# Fitting a minibinder to a strand and a helix

How does a small protein grip a surface that mixes grease, charge and bare backbone? This site on a DUF6898 domain-containing protein from Rhodospirillaceae has all three, with valine and isoleucine on a strand beside a helix bearing lysine, arginine and tyrosine.

Target sequence: MSRHPGYSPTGRQVLFEFVYQGAYVKVSAIDPETGTEVSIVGDPTRGREALKWVAANKLAYVLKRGGAKGGGATR

Starting minibinder, 92 residues: SLLFLSRKDAIRFLRENLKDAKPNPKLKFKLNPKDPDDVEHMANQLMGALGGGDKVKVSEKRLKEIFRSFMKEDFIFSDKMADEFIKFVKSQ

A model of the two together, with the target as the first chain:
């Protein structure tokens, strides 16, 4: 399992992990500045870049929501 | 057989059927199924996971597998909900 650098919709550096589990793939996006990690599940026939975009969008949502709403989100 | 799922229908299903869902206790970040912004975000994520866009065409088997695994990332999930989702999509 290895992490790959990429960028979020906002241009922040993001690390990605892919774990292929046959019928689906788990994609994790990690923000190295805060350590925040999210995961999505996707269709492995999608391109890796499309799935990275989905994961990165979730990460951006969680970071924004955590700052505005508080609660259980990590920094 | 192939099924069609629209973003609008995904939003509608999730809004109606996750009201009492329990978040996965292992997550630091927890989506709130009573928050319409979170539900819309989840629907967008599901559509993206399946192929993107406002509508996707997908086999029943793949739709059920992706939906089940997708939901388990964020919620304590039962196979009954996956069956209800497929039933909902077929009725549209």

All structures and binding effects here are computed, reflecting a prediction model's judgment of the interface rather than a measurement. Each candidate swaps binder residues in the parent, the best design so far, and only a predicted improvement is carried forward.

## Along the target's helix

Q: Binder Asp38, in helix 2, hydrogen-bonds to target Tyr61 and forms a salt bridge with target Arg65. Does Asp38 to Trp tighten or loosen the complex?

A: It loosens the modelled complex. Tryptophan lies against target Lys58, Tyr61 and Val62, the original salt bridge goes, and the binder shifts. Accommodating so large a ring may be the problem.

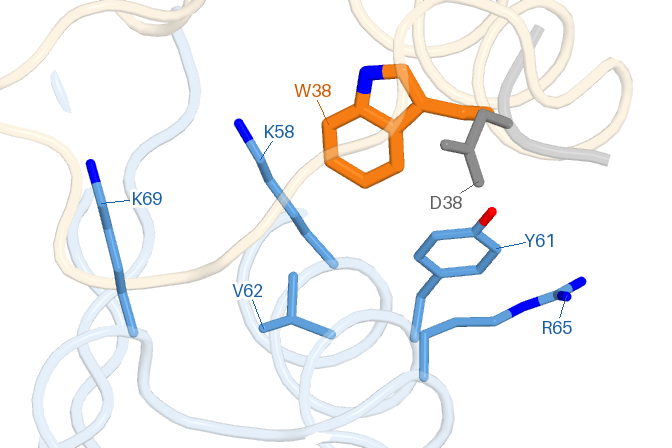
Asp38 to Trp beside target Lys58, Tyr61 and Arg65, with the old side chain gray, the new one orange and target residues blue. These views use one predicted model apiece and draw its polar contacts as dashes; the discussion ignores those that don't recur across predictions.

Q: Binder Phe29, in a loop, touches target Val62 and Arg65, while binder Phe70 grazes target Val41. Would a colleague be right to expect poorer binding from Phe29 to Val plus Phe70 to Tyr?

A: Yes, predicted binding is weaker. Valine keeps only the contact with target Val62, and tyrosine still hardly engages. Lost loop packing is plausible, but neither swap is isolated.

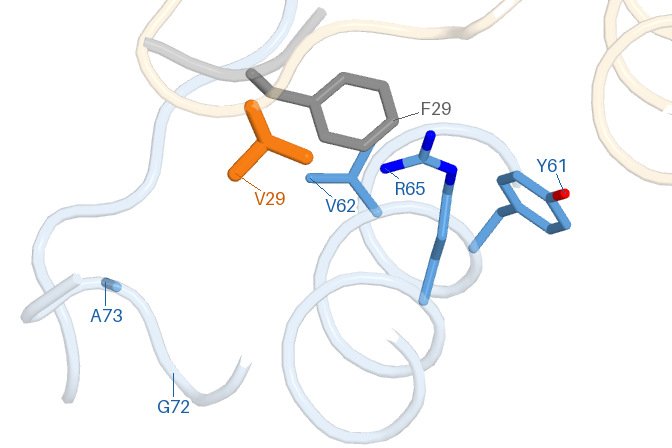
Phe29 to Val near target Tyr61, Val62 and Arg65.

## Helix 3 and the target's strands

Q: Binder Glu73 rests on target Val41 and pairs with the positive charge of target Lys26. Does Glu73 to Asp affect binding?

A: It seems to: predicted binding weakens. Aspartate loses the salt bridge and only skims the strand, probably because it is a carbon shorter.

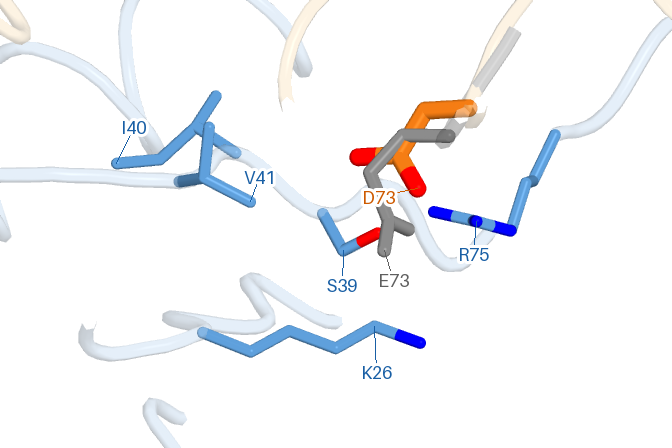
Glu73 to Asp near target Lys26, Ser39 and Val41.

Q: Binder Ser69 sits against target Tyr24 and Val41. Does Ser69 to Leu make the binder less sticky?

A: No, it is predicted to be stickier, and Leu69 joins the parent. Leucine touches the same partners, while binder Arg62 and Glu65 also settle against target Tyr24. A hydrocarbon side chain likely suits this greasy patch better than a small hydroxyl.

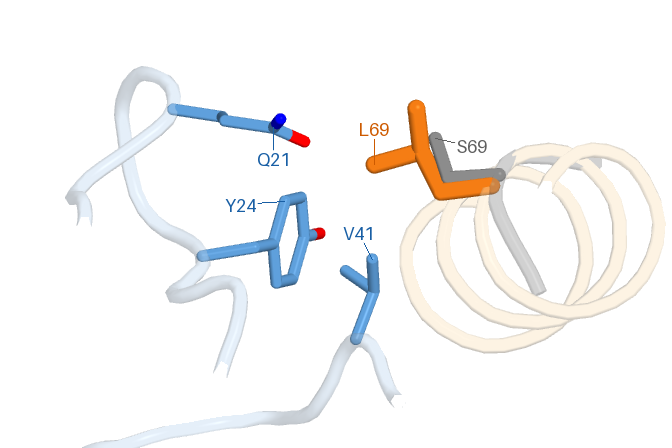
Ser69 to Leu near target Gln21, Tyr24 and Val41.

## Around the target's tyrosines

Q: Binder His41, in helix 2, leans on target Lys58 and Tyr61. Does His41 to Asn tighten or loosen the complex?

A: The computed complex loosens. Asparagine reaches only target Tyr61, and binder Gln45 loses its hydrogen bond to the backbone of target Val54. The histidine ring may span this space better.

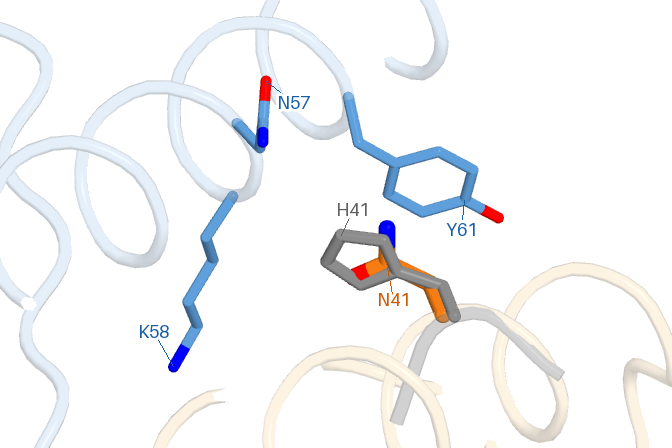
His41 to Asn near target Asn57, Lys58 and Tyr61.

Q: Binder Glu65 and Ile66 both touch target Tyr24, and the isoleucine also meets target Asp43. Is binding poorer with Glu65 to Gln plus Ile66 to Trp?

A: Yes, in the model. Both keep target Tyr24, and tryptophan adds target Val41 and Gly42, but binder Arg62 loses packing against target Tyr24 and Asp43. The ring may displace its neighbour, though either swap could be responsible.

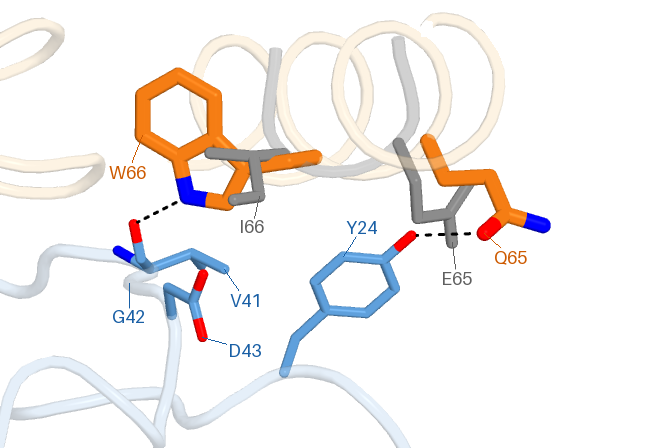
Ile66 to Trp and Glu65 to Gln near target Tyr24, Val41, Gly42 and Asp43.

## The target's strand and the binder's loop

Q: Binder Phe70, in helix 3, only brushes target Val41. Does Phe70 to Asn affect binding?

A: It seems to: predicted binding improves, and Asn70 is kept. Asparagine nestles against target Val41 and hydrogen-bonds to its backbone. That bond apparently suits the strand, even though binder Gln45 and Ala49 lose hydrogen bonds elsewhere.

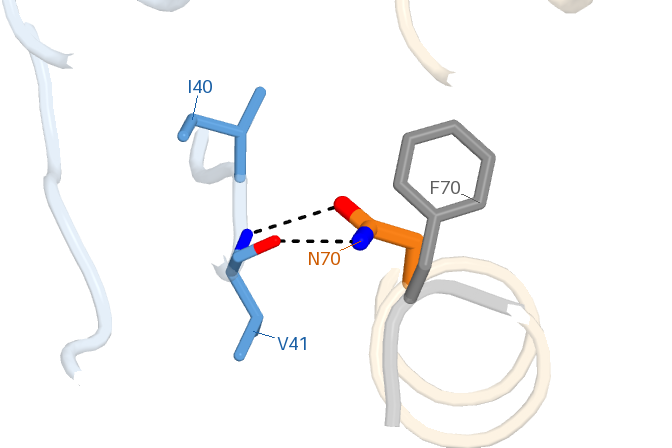
Phe70 to Asn beside target Ile40 and Val41.

Q: The binder's own Lys26 has no lasting target contact, and its Asp37 backbone hydrogen-bonds to target Tyr61. Is it less sticky with Lys26 to Met plus Asp37 to Thr?

A: No, it is about equally sticky in the model, so the parent stays. Methionine finds no regular partner, and threonine trades the hydrogen bond for packing against the same tyrosine, perhaps an even exchange.

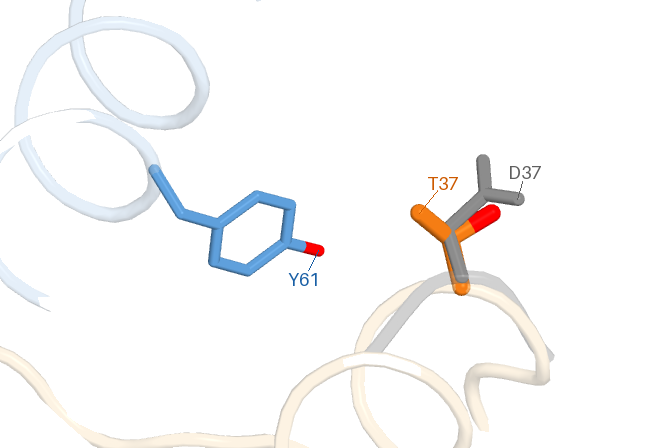
Asp37 to Thr beside target Tyr61.

Q: Binder Phe29 touches target Val62 and Arg65, while binder Glu73 meets target Ser39 and Val41 and salt-bridges to target Lys26. Do Phe29 to Tyr and Glu73 to Ile tighten or loosen the complex?

A: They tighten the modelled complex, and both are carried forward. Tyrosine lies on target Val38 and Val62, and isoleucine on target Ser39 and Ile40. Binder Lys28 gains target Gly35, and binder Asn70 gains target Ile40. Packing along the strand may outweigh the lost salt bridge, though this candidate alone cannot divide the credit.

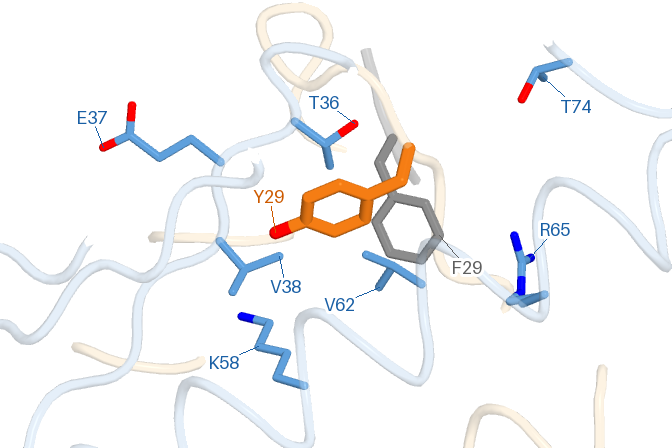
Phe29 to Tyr near target Val38, Val62 and Arg65.

Q: Binder Leu31, in the loop, rests on target Tyr61. Is it true that Leu31 to Ile binds more poorly?

A: No, predicted binding is comparable. Isoleucine makes no persistent target contact, which suggests that the leucine's contribution is small.

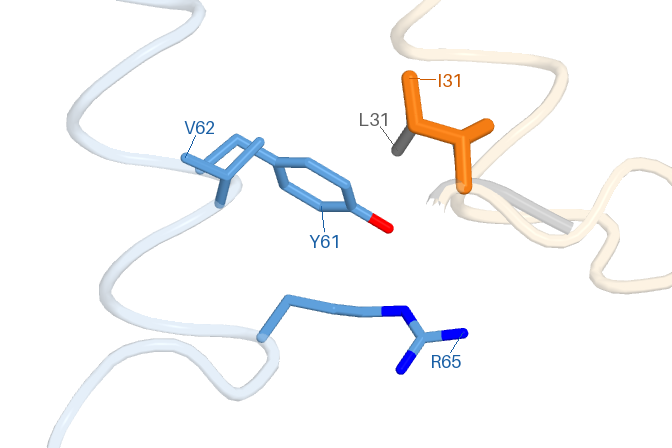
Leu31 to Ile near target Tyr61, Val62 and Arg65.

Q: Binder Tyr29 covers target Val38 and Val62, while binder Gln45 touches target Ile40 and hydrogen-bonds to target Lys58. Do Tyr29 to Trp and Gln45 to Ile affect binding?

A: They don't appear to in the model. Tryptophan hydrogen-bonds to target Thr36 and reaches target Val62, Gly66 and Gly67. Isoleucine meets target Ile40, Val54 and Lys58 without the hydrogen bond. Gains and losses may cancel.

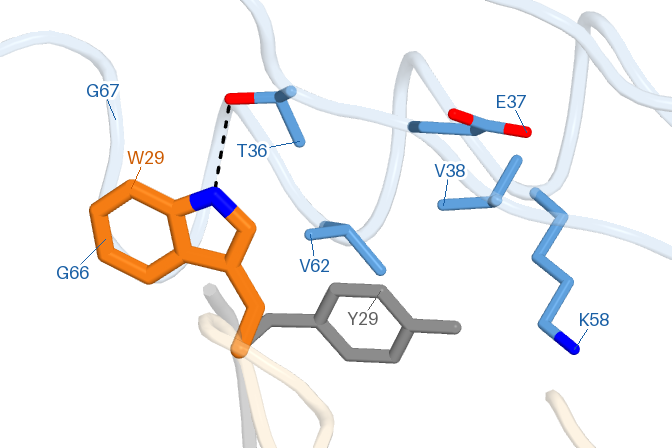
Tyr29 to Trp near target Thr36, Val62, Gly66 and Gly67.

Q: In the loop, binder Lys28 touches target Gly35, and binder Asp35 salt-bridges to target Lys69. Does Lys28 to Thr plus Asp35 to Trp reduce stickiness?

A: No, predicted stickiness is similar. Threonine just grazes target Thr36, while tryptophan lies along target Arg65 and Lys69, possibly making up for the lost charge pair.

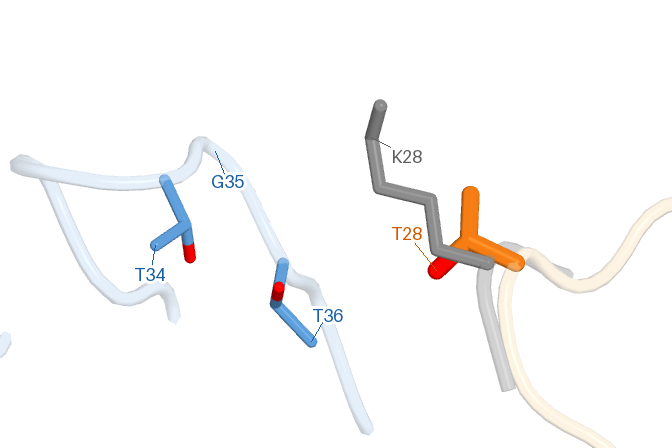
Lys28 to Thr near target Thr34, Gly35 and Thr36.

## Where helices 2 and 3 meet the target

Q: Binder Ile73 sits on target Ser39 and Ile40. Does Ile73 to Arg tighten or loosen the complex?

A: It loosens the predicted complex. Arginine keeps target Ser39, loses target Ile40 and comes close to target Lys26. Repulsion between positive charges probably adds to the cost of lost packing.

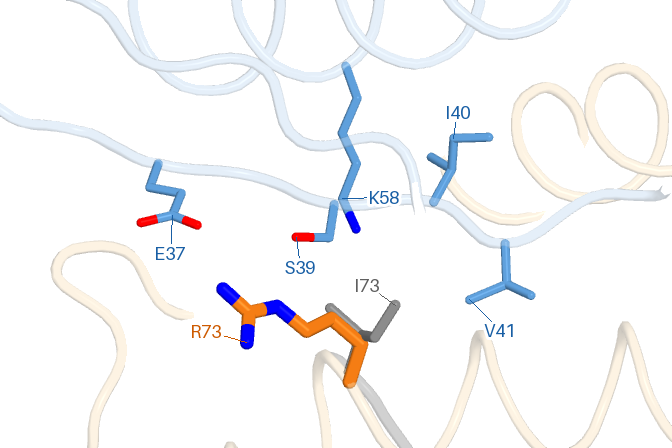
Ile73 to Arg near target Ser39, Ile40 and Val41.

Q: Binder Asp38 bonds to target Tyr61 and Arg65, and binder Leu69 covers target Tyr24 and Val41. Would a colleague be right to expect poorer binding from Asp38 to Ile plus Leu69 to Val?

A: No, computed binding is comparable. Isoleucine rests on target Tyr61, and valine keeps only target Val41. New backbone hydrogen bonds from the binder's loop to target Gly67 and Lys69 may compensate.

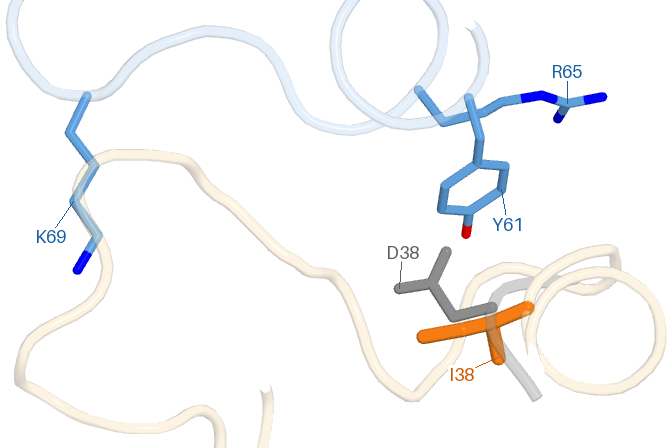
Asp38 to Ile near target Tyr61, Arg65 and Lys69.

Q: Binder Asn70 touches target Ile40 and Val41, hydrogen-bonding to the latter's backbone. Does Asn70 to Phe affect binding?

A: It seems to, greatly: predicted binding is far weaker. Phenylalanine holds no stable target contact, and its ring cannot supply the hydrogen bond. This reversal supports the idea that the amide anchors helix 3.

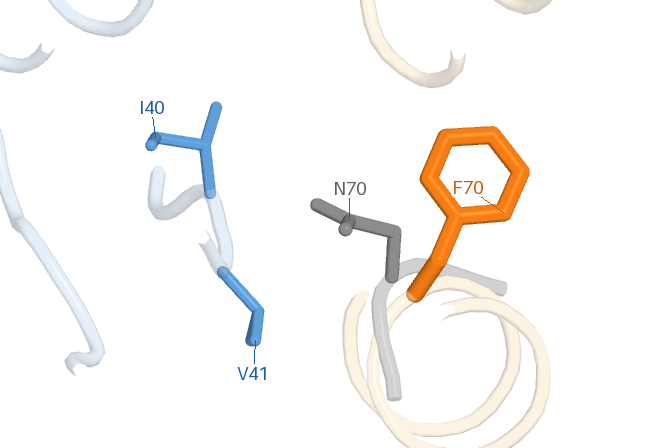
Asn70 to Phe beside target Ile40 and Val41.

## The loop and the wider interface

Q: Binder Tyr29 lies against target Val38 and Val62. Does Tyr29 to Phe make the binder less sticky?

A: No, modelled stickiness is about equal. Phenylalanine keeps both partners and adds target Lys58, so the hydroxyl looks dispensable. That points to binder Ile73 as the main source of the earlier paired gain.

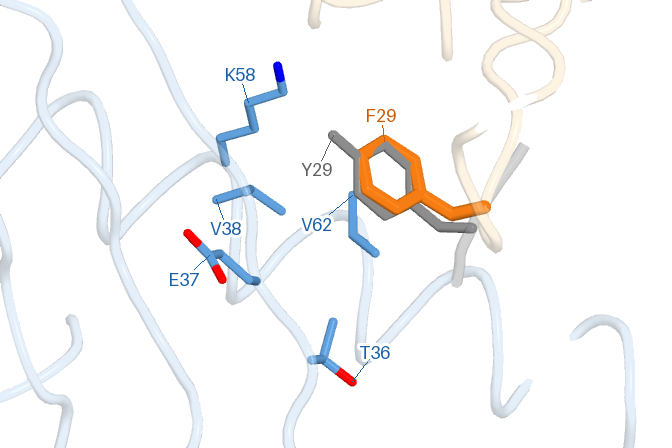
Tyr29 to Phe near target Val38, Lys58 and Val62.

Q: Binder Lys28 touches target Gly35, and the backbone of binder Leu50, in helix 2, hydrogen-bonds to target Arg46. Do Lys28 to Arg and Leu50 to Tyr tighten or loosen the complex?

A: Neither; predicted binding is essentially unchanged. Arginine hydrogen-bonds to the backbone of target Thr34, while tyrosine only skims target Arg46. One bond may stand in for the other.

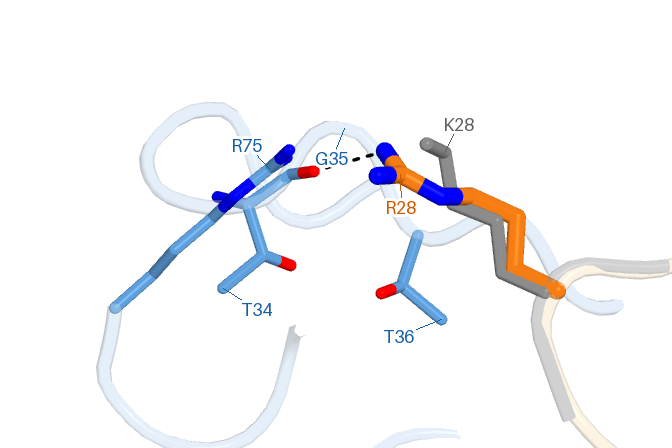
Lys28 to Arg near target Thr34, Gly35 and Thr36.

Q: Binder Asp38 still holds target Tyr61 and Arg65, and binder Leu69 meets target Tyr24 and Val41. Is binding poorer with Asp38 to Ser plus Leu69 to Met?

A: No, it is predicted to be comparable. Serine keeps the backbone hydrogen bond to target Tyr61, and methionine keeps both of leucine's partners. Binder Asp35 and Asp37 now pair with target Arg65, plausibly replacing the missing charge.

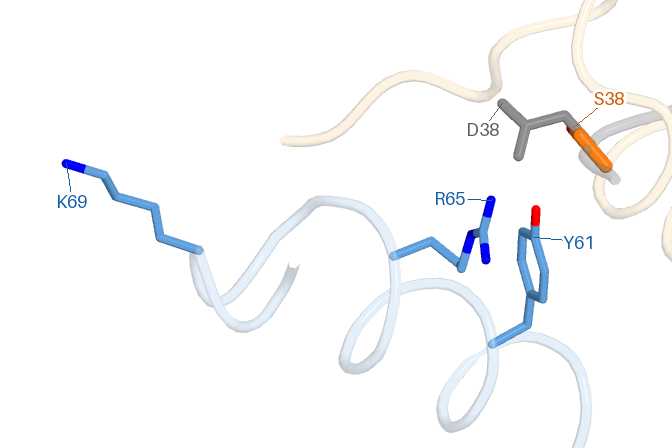
Asp38 to Ser near target Tyr61, Arg65 and Lys69.

Q: Binder Lys30, in the loop, hydrogen-bonds through its backbone to target Arg65. Does Lys30 to Thr affect binding?

A: It doesn't appear to in the prediction. Threonine makes the same bond, presumably because the side chain takes no part in it.

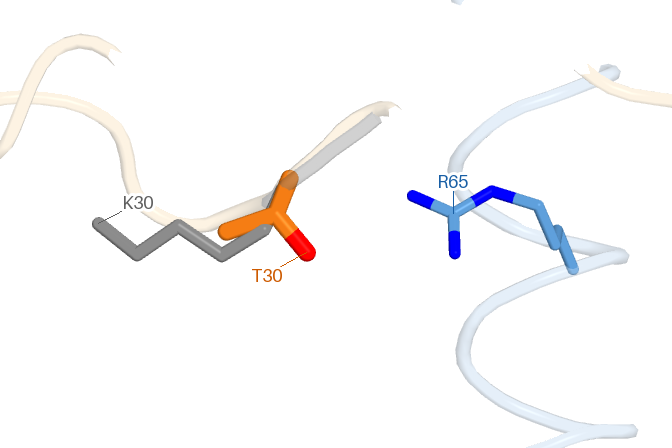
Lys30 to Thr beside target Arg65.

## The whole interface

The best design carries Phe29 to Tyr, Ser69 to Leu, Phe70 to Asn and Glu73 to Ile. It is predicted to bind far better than the start, and its interface is modelled with confidence.

Final sequence: SLLFLSRKDAIRFLRENLKDAKPNPKLKYKLNPKDPDDVEHMANQLMGALGGGDKVKVSEKRLKEIFRLNMKIDFIFSDKMADEFIKFVKSQ

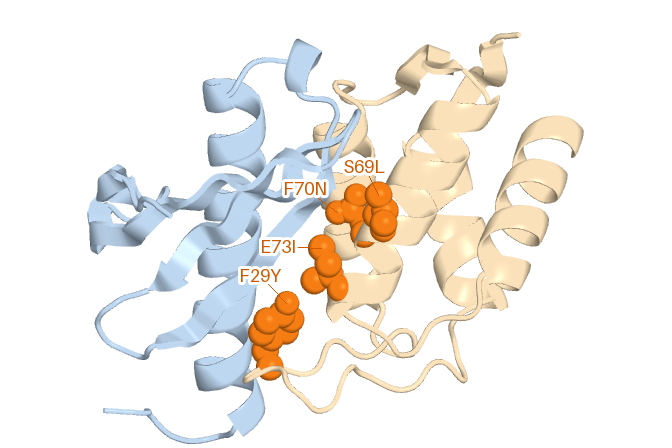
The final complex, with the target pale blue, the binder pale orange and side chains that differ from the start as orange spheres.

What this target wants, according to the predictions, is chiefly a close fit between binder helix 3 and its strands. They favor asparagine at binder position 70, bonded to the backbone of target Val41, with hydrophobic side chains nearby. Leucine at binder position 69 suits target Tyr24 and Val41, with valine and methionine tolerated in paired swaps. Isoleucine at binder position 73 suits target Ser39 and Ile40.

Against the target's helix, the predictions favor keeping binder His41 and probably an aromatic ring at binder position 29. The other loop positions tried are forgiving, and binder position 38 can do without its charge, at least in paired swaps.

The binder choices that the predictions discourage are phenylalanine at 70 above all, aspartate or arginine at 73, asparagine at 41 and tryptophan at 38. Valine at 29 and tryptophan at 66 are also suspect, though each appears only alongside another swap.